# Tuning an antibody against a Yx(FWY)xxD lipoprotein

The starting design is an antibody Fv whose heavy and light chains both rest on a loop-rich face of the target, a lipoprotein with a Yx(FWY)xxD motif from Pseudomonadota.

Target: MGSVILLMSCASYSGSGGNSGAILTDDQGMTLYTFDRDPAEQSACNGTCAAKWPPYLRGSEDRTADGLSLIKRDDGTEQWAINGKALYRWAADTKPGDRTGDNVGGVWHVVPLDGDSSIKAY

Starting design: VH: QVQLQQSGAEVKKPGESLKISCEASGYSFTDYFIGWVRQMPGKGLEWMGIIDPENLKARYSPPFQGQVTITADRSITTAYLEWSSLKASDTAMYYCARQSFVDSDDDLDPWGQGTLVTVSS VL: DIQMTQSPDSLAVSLGERATINCESSQTLRLRYVDGSFLAWYQQKPGQPPKLLISWGSKLASGVPDRFSGSGSGTSFTLTISSLQAEDVAVYYCQQDRGAPITFGQGTRLEIK

Predicted complex (target, then binder):
């Protein structure tokens, strides 16, 4: 019995993947997403893309830099990033816990967390 | 100017393999995605899946997962839709369409002219 | 999956008259932060591939005549042709891109009465 497997099972049976599938959110519990076409340390999502997928900006809430970094957008605002990938919200999510942006177009993804408590998650 | 040119109509028997093509021109091939859409005779449109030609990663709508393979060749700016073993129920018109997630709406524009695939015993 | 239902399945409209096609989604297609909707309209003329008409619920695609318009929000949407032309004979499809997979309505066939 691998400790890794047991830990994931102990987190939740019906949600073994659910607890081990904890995902990155903002401090209000809204899901954050990455975009496959973003270059490392950059955002390619501007204009109408950013209207659908609002950038998760520095100063829009009380967030520390624990496990996150900042990238600079063309307009001078700073956007939070994880592992060099810019973070976004999804305009179709209406409440905390929604993850309706996952796999939209095959190129938008939730950010799975691997149990590290340094990054806030659900 | 931007064009998607599909390969010609195919008449096949059940169990045969098939690979149809969609050649893009008039734009930078890796800047946009290519989606595939099925239209069964007398029926509506079904989104099958999409490929990112930059990383060659394909994603599928659930009914098509494991049923077809979407690929691309950047050197000839061409996307492909492939069956390893055709069924009579694969008889349909197949369209490719360009799809953007960066600087425009996610809408399908433009579309290829279509490839009619007929599978009959 | 988000279900898209069009009505009517077919309609016949006299030249120069108004044609109205409805589309209903099983979930809201509202954009939370801006005006617009996760909805597009396509026209498929006989023997031709589909062609984009409307994006964002109401934004006309390039080259589309202004007799075409899109309206609605939430779960209920309308495509309107203000003065039907002979060239408008086609099947019309709505399409959502709010959720994976992308889905289309079943289509509405428009004919000249």
């Amino acid at each position: 019995m691998g400790s890794v497997i047991l830990l994931m099972s102990c987190a939740s049976y019906s949600g073994s993947g659910g607890n081990s599938g904890a995902i990155l959110t903002d401090d209000q519990g809204m899901t954050l997403y990455t975009f496959d076409r973003d270059p490392a340390e950059q955002s390619a999502c501007n204009g109408t893309c950013a209207a659908k997928w609002p950038p998760y900006l520095r100063g829009s809430e009380d967030r520390t830099a624990d496990g996150l970094s900042l990238i600079k957008r063309d307009d001078g605002t700073e956007q939070w990033a994880i592992n060099g990938k810019a973070l976004y919200r999804w305009a179709a999510d209406t409440k905390p816990g929604d993850r309706t942006g996952d796999n939209v177009g095959g190129v938008w993804h939730v950010v799975p967390l691997d149990g590290d408590s340094s990054i806030k998650a659900y | 100017q931007v064009q998607l040119q599909q390969s010609g109509a195919e008449v096949k028997k059940p169990g045969e393999s098939l690979k149809i093509s969609c050649e893009a021109s008039g734009y930078s091939f890796t800047d946009y995605f290519i989606g595939w859409v099925r239209q069964m005779p007398g029926k509506g449109l079904e989104w099958m899946g999409i490929i990112d030609p930059e990383n060659l990663k394909a994603r599928y709508s659930p009914p098509f997962q494991g049923q077809v393979t979407i690929t691309a060749d950047r050197s000839i700016t061409t996307a492909y839709l492939e069956w390893s073993s055709l069924k009579a129920s694969d008889t349909a018109m197949y369209y490719c369409a360009r799809q953007s997630f960066v600087d425009s709406d996610d809408d399908l524009d433009p579309w290829g002219q279509g490839t009619l695939v007929t599978v009959s015993s | 999956d988000i279900q898209m239902t069009q009505s009517p399945d077919s309609l016949a409209v006299s030249l120069g008259e108004r044609a109205t096609i409805n589309c209903e989604s099983s979930q809201t297609l509202r954009l939370r932060y801006v005006d617009g909707s996760f909805l597009a309209w396509y026209q498929q003329k006989p023997g031709q591939p589909p062609k984009l008409l409307i994006s964002w619920g109401s934004k006309l695609a390039s080259g589309v005549p202004d007799r075409f318009s899109g309206s609605g929000s939430g779960t209920s949407f309308t495509l309107t042709i203000s003065s039907l032309q002979a060239e408008d004979v086609a099947v019309y499809y709505c399409q959502q891109d709010r959720g994976a997979p992308i889905t289309f309505g079943q289509g509405t066939r428009l004919e000249i009465k």

Numbering is sequential along each chain. Heavy-chain Asp52 and Glu54 form salt bridges with target Arg37, while heavy-chain Phe101 and Val102 cover target Phe35. Heavy-chain Asp106 and light-chain Asp97 pair with target Lys52, and the light-chain CDR-L1 loop lies across target Lys52, Pro54, Trp90 and Ala91.

However plausible, all structures and binding effects here are computed, not measured. Each candidate modifies the incumbent, the best design so far.

## Candidate 1

Q: What follows from changing heavy-chain isoleucine 50 to leucine?

A: The score is about level, and the incumbent stays. In CDR-H2, Ile50 only grazes target Gly105, and its isomer leucine makes no lasting contact, so little seems at stake. A new hydrogen bond from heavy-chain Asp103 to target Thr48 brings no evident benefit.

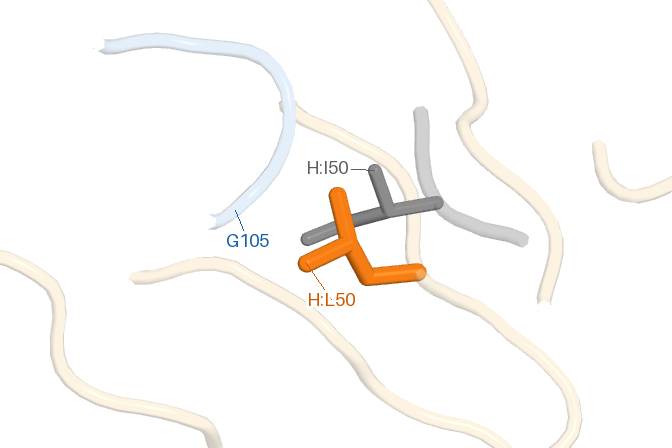
Heavy-chain isoleucine 50 to leucine beside target Gly105, with the old side chain gray, the new orange and the target blue. Each close-up shows one of several predicted models, with close polar atoms joined by dashes; some don't hold up in repeat predictions, and the text doesn't count them.

## Candidate 2

Q: What about heavy-chain phenylalanine 33 to tyrosine with heavy-chain arginine 59 to leucine?

A: By the model, binding is about as likely, and neither change is kept. Tyr33 only brushes target Arg37 and Val107, where phenylalanine packed. Leu59 trades hydrogen bonds with target Gly106 and His109 for packing against Gly105, and heavy-chain Glu54 loses its salt bridge. The new packing may offset these losses.

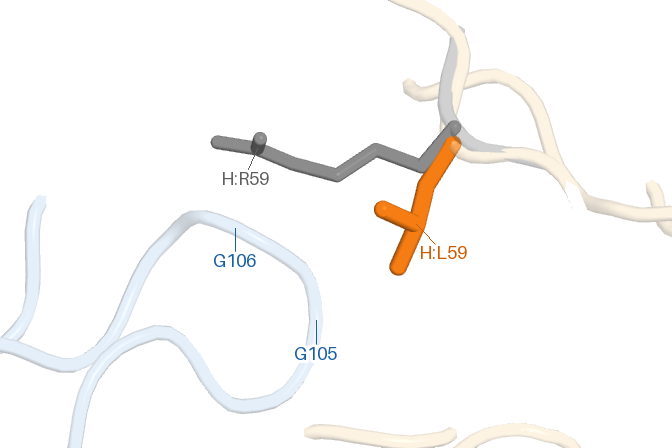
Heavy-chain arginine 59 to leucine near target Gly105 and Gly106, with the old binder overlaid on the new pose.

## Candidate 3

Q: How does heavy-chain aspartate 52 to arginine fare?

A: It is inferior by the score and is dropped. Asp52 in CDR-H2 formed a salt bridge with target Arg37. Arginine would set like charges face to face, which probably explains why no reliable pose emerges.

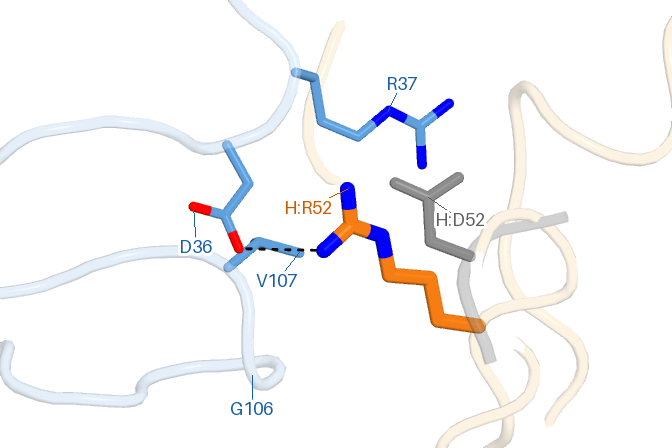
Heavy-chain aspartate 52 to arginine, with target Asp36, Arg37, Gly106 and Val107.

## Candidate 4

Q: What happens with heavy-chain phenylalanine 33 to tryptophan plus heavy-chain aspartate 106 to glutamate?

A: The score scarcely moves, leaving the incumbent in place. Trp33 keeps target Val107 but exchanges Arg37 for Gly105. Glu106, though still acidic, loses the salt bridge to target Lys52, and heavy-chain Glu54 loses its own to Arg37. The contacts do not explain why this costs so little.

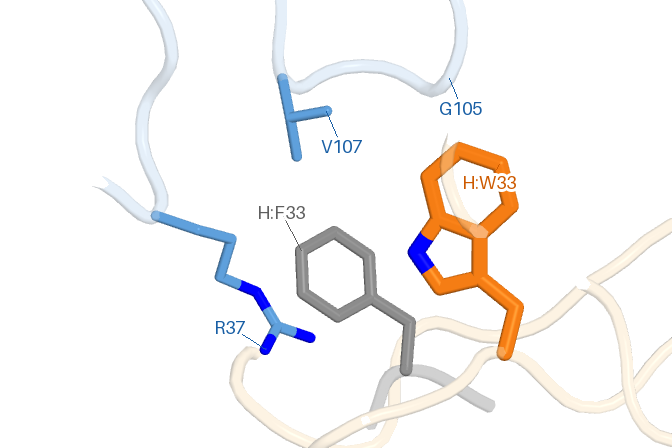
Heavy-chain phenylalanine 33 to tryptophan, with target Arg37, Gly105 and Val107.

## Candidate 5

Q: How do heavy-chain tyrosine 32 to phenylalanine, heavy-chain aspartate 103 to asparagine and light-chain aspartate 97 to serine perform together?

A: The model finds this candidate far less likely to bind, and it is discarded. It has no dependable pose. Tyr32 and Asp103 only skimmed target Arg37 and Thr48, respectively, whereas Asp97 paired with target Lys52. Losing that salt bridge is a plausible cause, though no change is isolated.

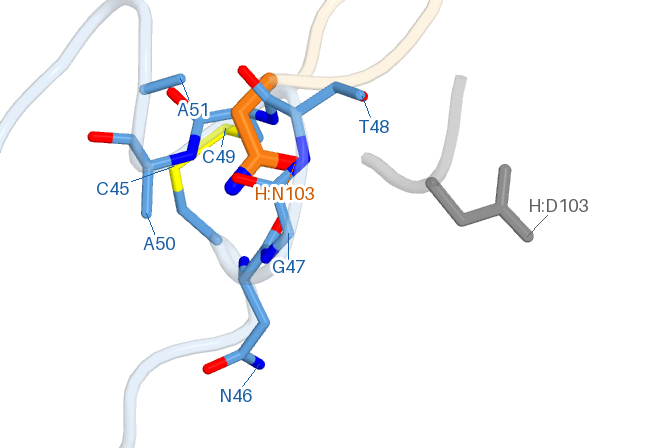
Heavy-chain aspartate 103 to asparagine, overlaid on the earlier pose beside target Cys45 through Ala51.

## Candidate 6

Q: What does heavy-chain valine 102 to tryptophan do?

A: It is superior by the score and becomes the incumbent. In CDR-H3, valine touched target Phe35 and Ala44; tryptophan spans Phe35, Arg37, Val107 and Trp108. Its broad ring likely suits this patch of nonpolar side chains and flat arginine group. Neighboring heavy-chain Phe101 leaves target Phe35 for Val104 and gains a backbone hydrogen bond to Trp108.

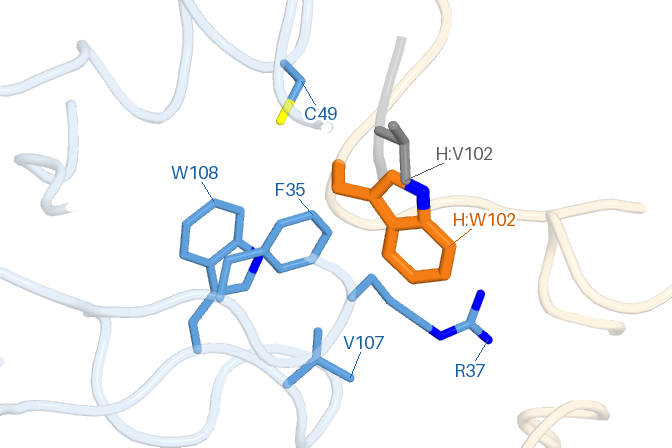
Heavy-chain valine 102 to tryptophan among target Phe35, Arg37, Val107 and Trp108, with the old binder overlaid on the new pose.

## Candidate 7

Q: What is the effect of light-chain arginine 98 to tyrosine?

A: Binding becomes far less likely, by the model, so arginine stays. From CDR-L3, Arg98 lay against target Ala92 and hydrogen-bonded to its backbone. With tyrosine the antibody cannot be placed confidently, perhaps because a rigid ring cannot reproduce that flexible reach.

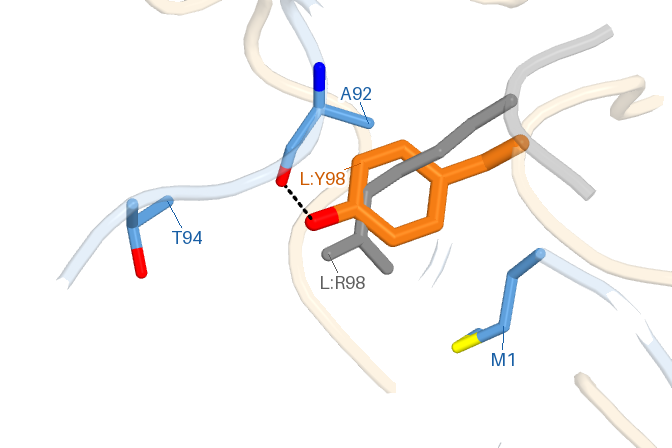
Light-chain arginine 98 to tyrosine, with target Met1, Ala92 and Thr94.

## Candidate 8

Q: How does heavy-chain phenylalanine 33 to leucine compare?

A: The score rates it inferior, and it is set aside. Phe33 in CDR-H1 rested on target Gly105, while leucine holds no steady contact. Heavy-chain Phe101 also gives up target Val104, Gly105 and Trp108 for Val107, suggesting that position 33 helps position CDR-H3.

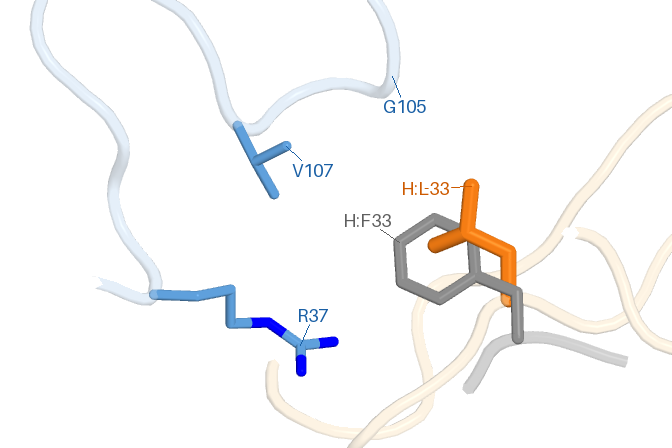
Heavy-chain phenylalanine 33 to leucine, with target Arg37, Gly105 and Val107.

## Candidate 9

Q: And light-chain phenylalanine 38 to leucine?

A: This candidate is less likely to bind, by the model, and is not kept. Phe38 in CDR-L1 covered target Lys52, Trp90, Ala91 and Ala92. Leucine reaches only Trp90, apparently too small to fill the space. Heavy-chain Phe101 also loses target Val104 and Trp108.

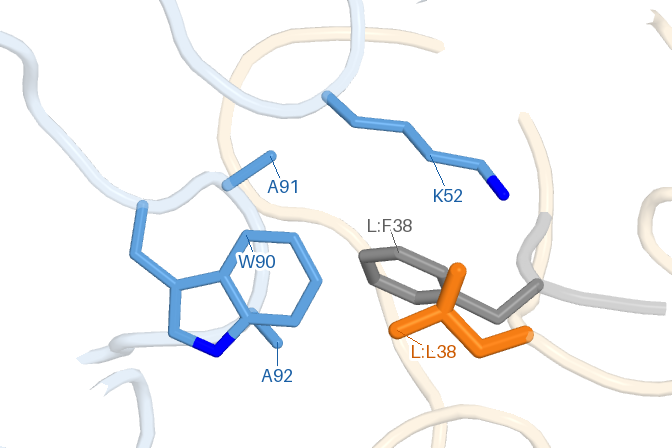
Light-chain phenylalanine 38 to leucine, with target Lys52, Trp90, Ala91 and Ala92.

## Candidate 10

Q: What comes of heavy-chain arginine 59 to leucine with light-chain leucine 31 to methionine?

A: Superior by the score, the pair is carried forward. Leu59 keeps target Gly105 but gives up Gly106 and a hydrogen bond to the Asn103 backbone. Met31 meets target Lys52 and Ala91 as leucine did, and heavy-chain Trp102 loses target Trp108. These contacts do not explain the gain, and neither change can take sole credit.

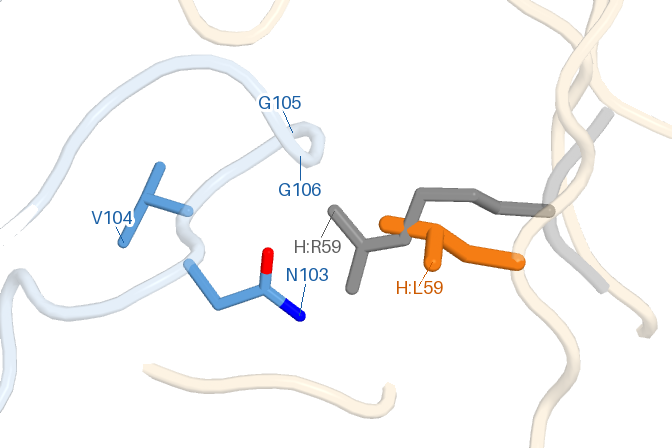
Heavy-chain arginine 59 to leucine, with target Asn103 through Gly106.

## Candidate 11

Q: Where does light-chain tyrosine 33 to glycine lead?

A: The result is far inferior by the score, and the incumbent stands. Tyr33 lay across target Pro54, Arg89 and Ala91. Glycine removes that ring and may loosen CDR-L1, and no trustworthy pose remains.

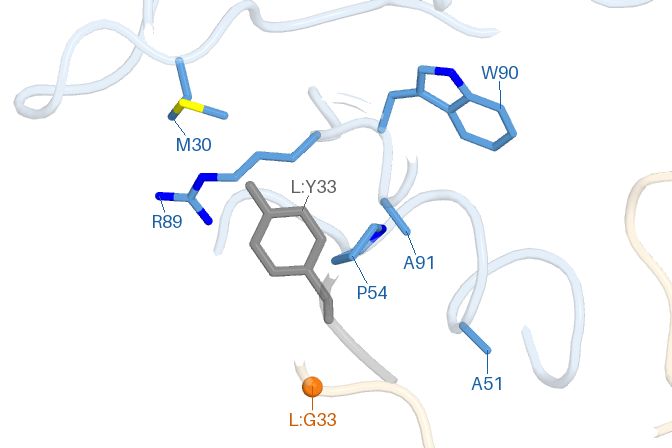
Light-chain tyrosine 33 to glycine, with target Pro54, Arg89, Trp90 and Ala91.

## Candidate 12

Q: What about light-chain tyrosine 33 to glutamate with light-chain phenylalanine 38 to glutamate?

A: By the model, this design is far less likely to bind, so both changes are dropped. The rings covered the target surface around Pro54, Trp90 and Ala91, and the pose is now uncertain. Burying carboxylates there is probably costly, even with target Lys52 nearby.

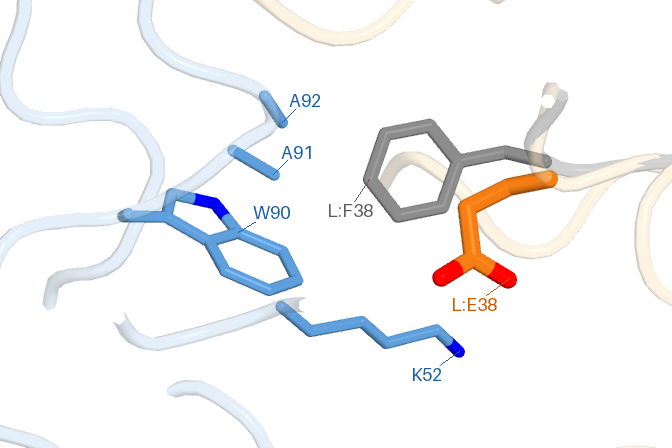
Light-chain phenylalanine 38 to glutamate, overlaid on the earlier pose beside target Lys52, Trp90, Ala91 and Ala92.

## Candidate 13

Q: How does light-chain phenylalanine 38 to tyrosine turn out?

A: It proves far inferior by the score, and phenylalanine remains. Only a hydroxyl is added, yet no convincing pose is found. The space Phe38 occupies among target Lys52, Trp90, Ala91 and Ala92 may offer that group neither room nor a partner.

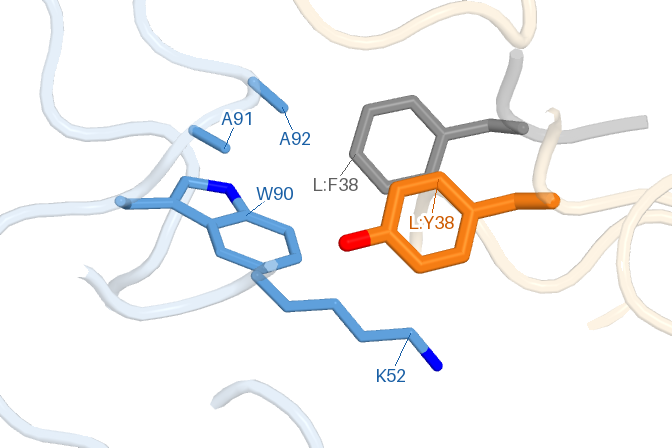
Light-chain phenylalanine 38 to tyrosine, with target Lys52, Trp90, Ala91 and Ala92.

## Candidate 14

Q: What results from heavy-chain tryptophan 102 to phenylalanine plus light-chain tyrosine 33 to alanine?

A: The model makes binding far less likely, and neither is retained. Phe102 still meets target Phe35 and Arg37 and adds Cys49, but Ala33 loses target Pro54, Arg89 and Ala91. The pose shifts, and light-chain Arg32 loses its hydrogen bond to target Thr94. Candidate 11 suggests the missing tyrosine contributes.

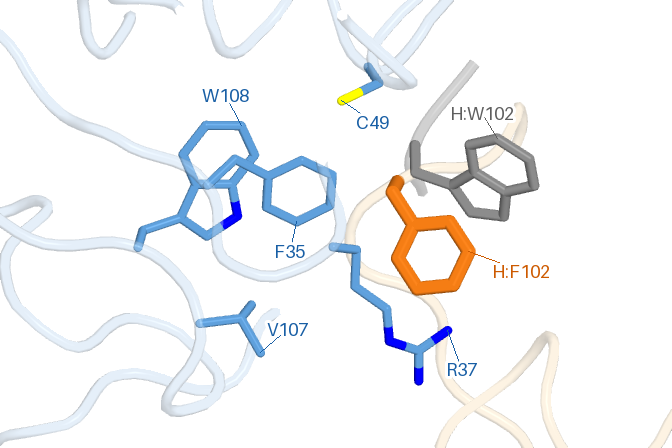
Heavy-chain tryptophan 102 to phenylalanine, with target Phe35, Arg37 and Cys49.

## Candidate 15

Q: How do heavy-chain aspartate 103 to isoleucine, light-chain arginine 32 to glutamate and light-chain arginine 98 to aspartate fare?

A: Together they are far inferior by the score and are discarded. No reliable pose appears. Asp103 only grazed target Cys49, but Arg32 and Arg98 hydrogen-bonded to the target backbone at Thr94 and Ala92, respectively. Carboxylates cannot donate such bonds, a likely part of the cost.

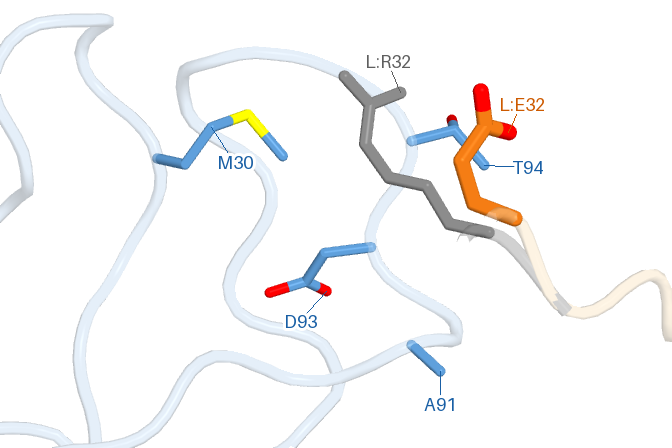
Light-chain arginine 32 to glutamate, with target Met30, Ala91, Asp93 and Thr94.

## Candidate 16

Q: What follows from heavy-chain phenylalanine 33 to tryptophan, heavy-chain serine 104 to asparagine and light-chain arginine 32 to glycine?

A: The candidate is far less likely to bind, by the model, and the incumbent holds. Gly32 keeps the backbone hydrogen bond with target Ala91 but loses arginine's packing against Met30 and Ala91 and its bond to Thr94. Trp33 loses target Val107, Asn104 loosens from target Thr48, and heavy-chain Phe101 moves onto target Phe35. The lost arginine may matter most, but is not tested alone.

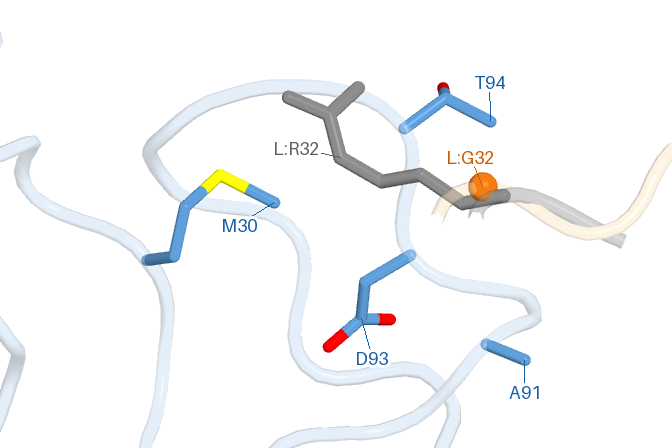
Light-chain arginine 32 to glycine, with target Met30, Ala91, Asp93 and Thr94.

## Candidate 17

Q: What happens with the heavy-chain changes phenylalanine 33 to glutamine, serine 104 to glutamine and aspartate 106 to tyrosine?

A: The model finds binding more likely, and all are adopted. Gln33 replaces packing on target Gly105 and Val107 with a hydrogen bond to the Gly105 backbone. Gln104 makes a backbone hydrogen bond to target Thr48, where serine packed. Tyr106 exchanges the salt bridge with target Lys52 for packing against Lys52 and Trp90 and a hydrogen bond to Trp53. A ring with a polar tip plausibly suits that spot, though the credit cannot be divided.

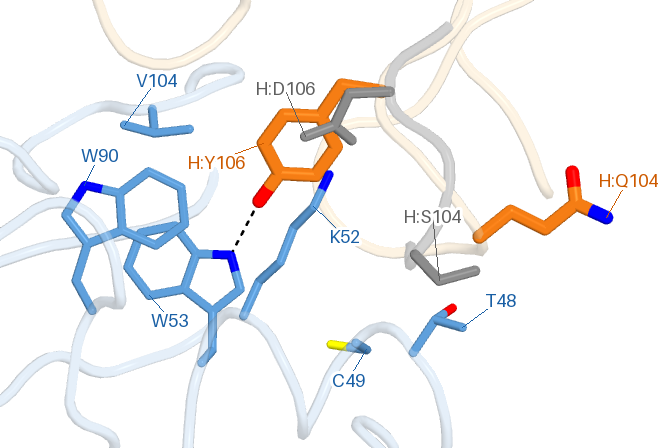
Heavy-chain aspartate 106 to tyrosine and serine 104 to glutamine, with target Thr48, Lys52, Trp53 and Trp90.

## What this target wants

Candidate 17, which inherits the changes of candidates 6 and 10, is best overall. It is far superior to the start by the score, with a confidently predicted interface.

Final design: VH: QVQLQQSGAEVKKPGESLKISCEASGYSFTDYQIGWVRQMPGKGLEWMGIIDPENLKALYSPPFQGQVTITADRSITTAYLEWSSLKASDTAMYYCARQSFWDQDYDLDPWGQGTLVTVSS VL: DIQMTQSPDSLAVSLGERATINCESSQTLRMRYVDGSFLAWYQQKPGQPPKLLISWGSKLASGVPDRFSGSGSGTSFTLTISSLQAEDVAVYYCQQDRGAPITFGQGTRLEIK

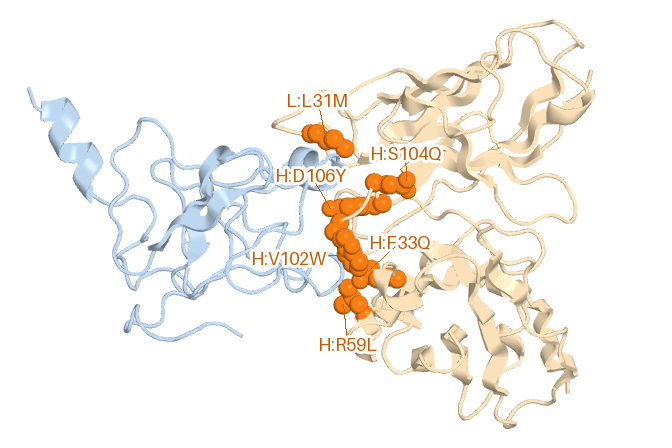
The final complex, with the target pale blue, the binder pale orange and side chains differing from the start as orange spheres.

On the light chain, the predictions favor Tyr33 and Phe38 as aromatic cover around target Trp90 and Ala91, flanked by Arg32 and Arg98 donating hydrogen bonds to the target backbone.

On the heavy chain, they favor acidic Asp52 opposite target Arg37 and a large aromatic, Trp102, over target Phe35. Heavy-chain Gln33 and Leu59 at target Gly105, heavy-chain Gln104 at target Thr48, and heavy-chain Tyr106 and light-chain Met31 at target Lys52 are supported only in combinations.

The predictions disfavor arginine at heavy-chain 52, leucine at heavy-chain 33, and replacing those light-chain arginines or rings. At light-chain 38, even an added hydroxyl is best avoided.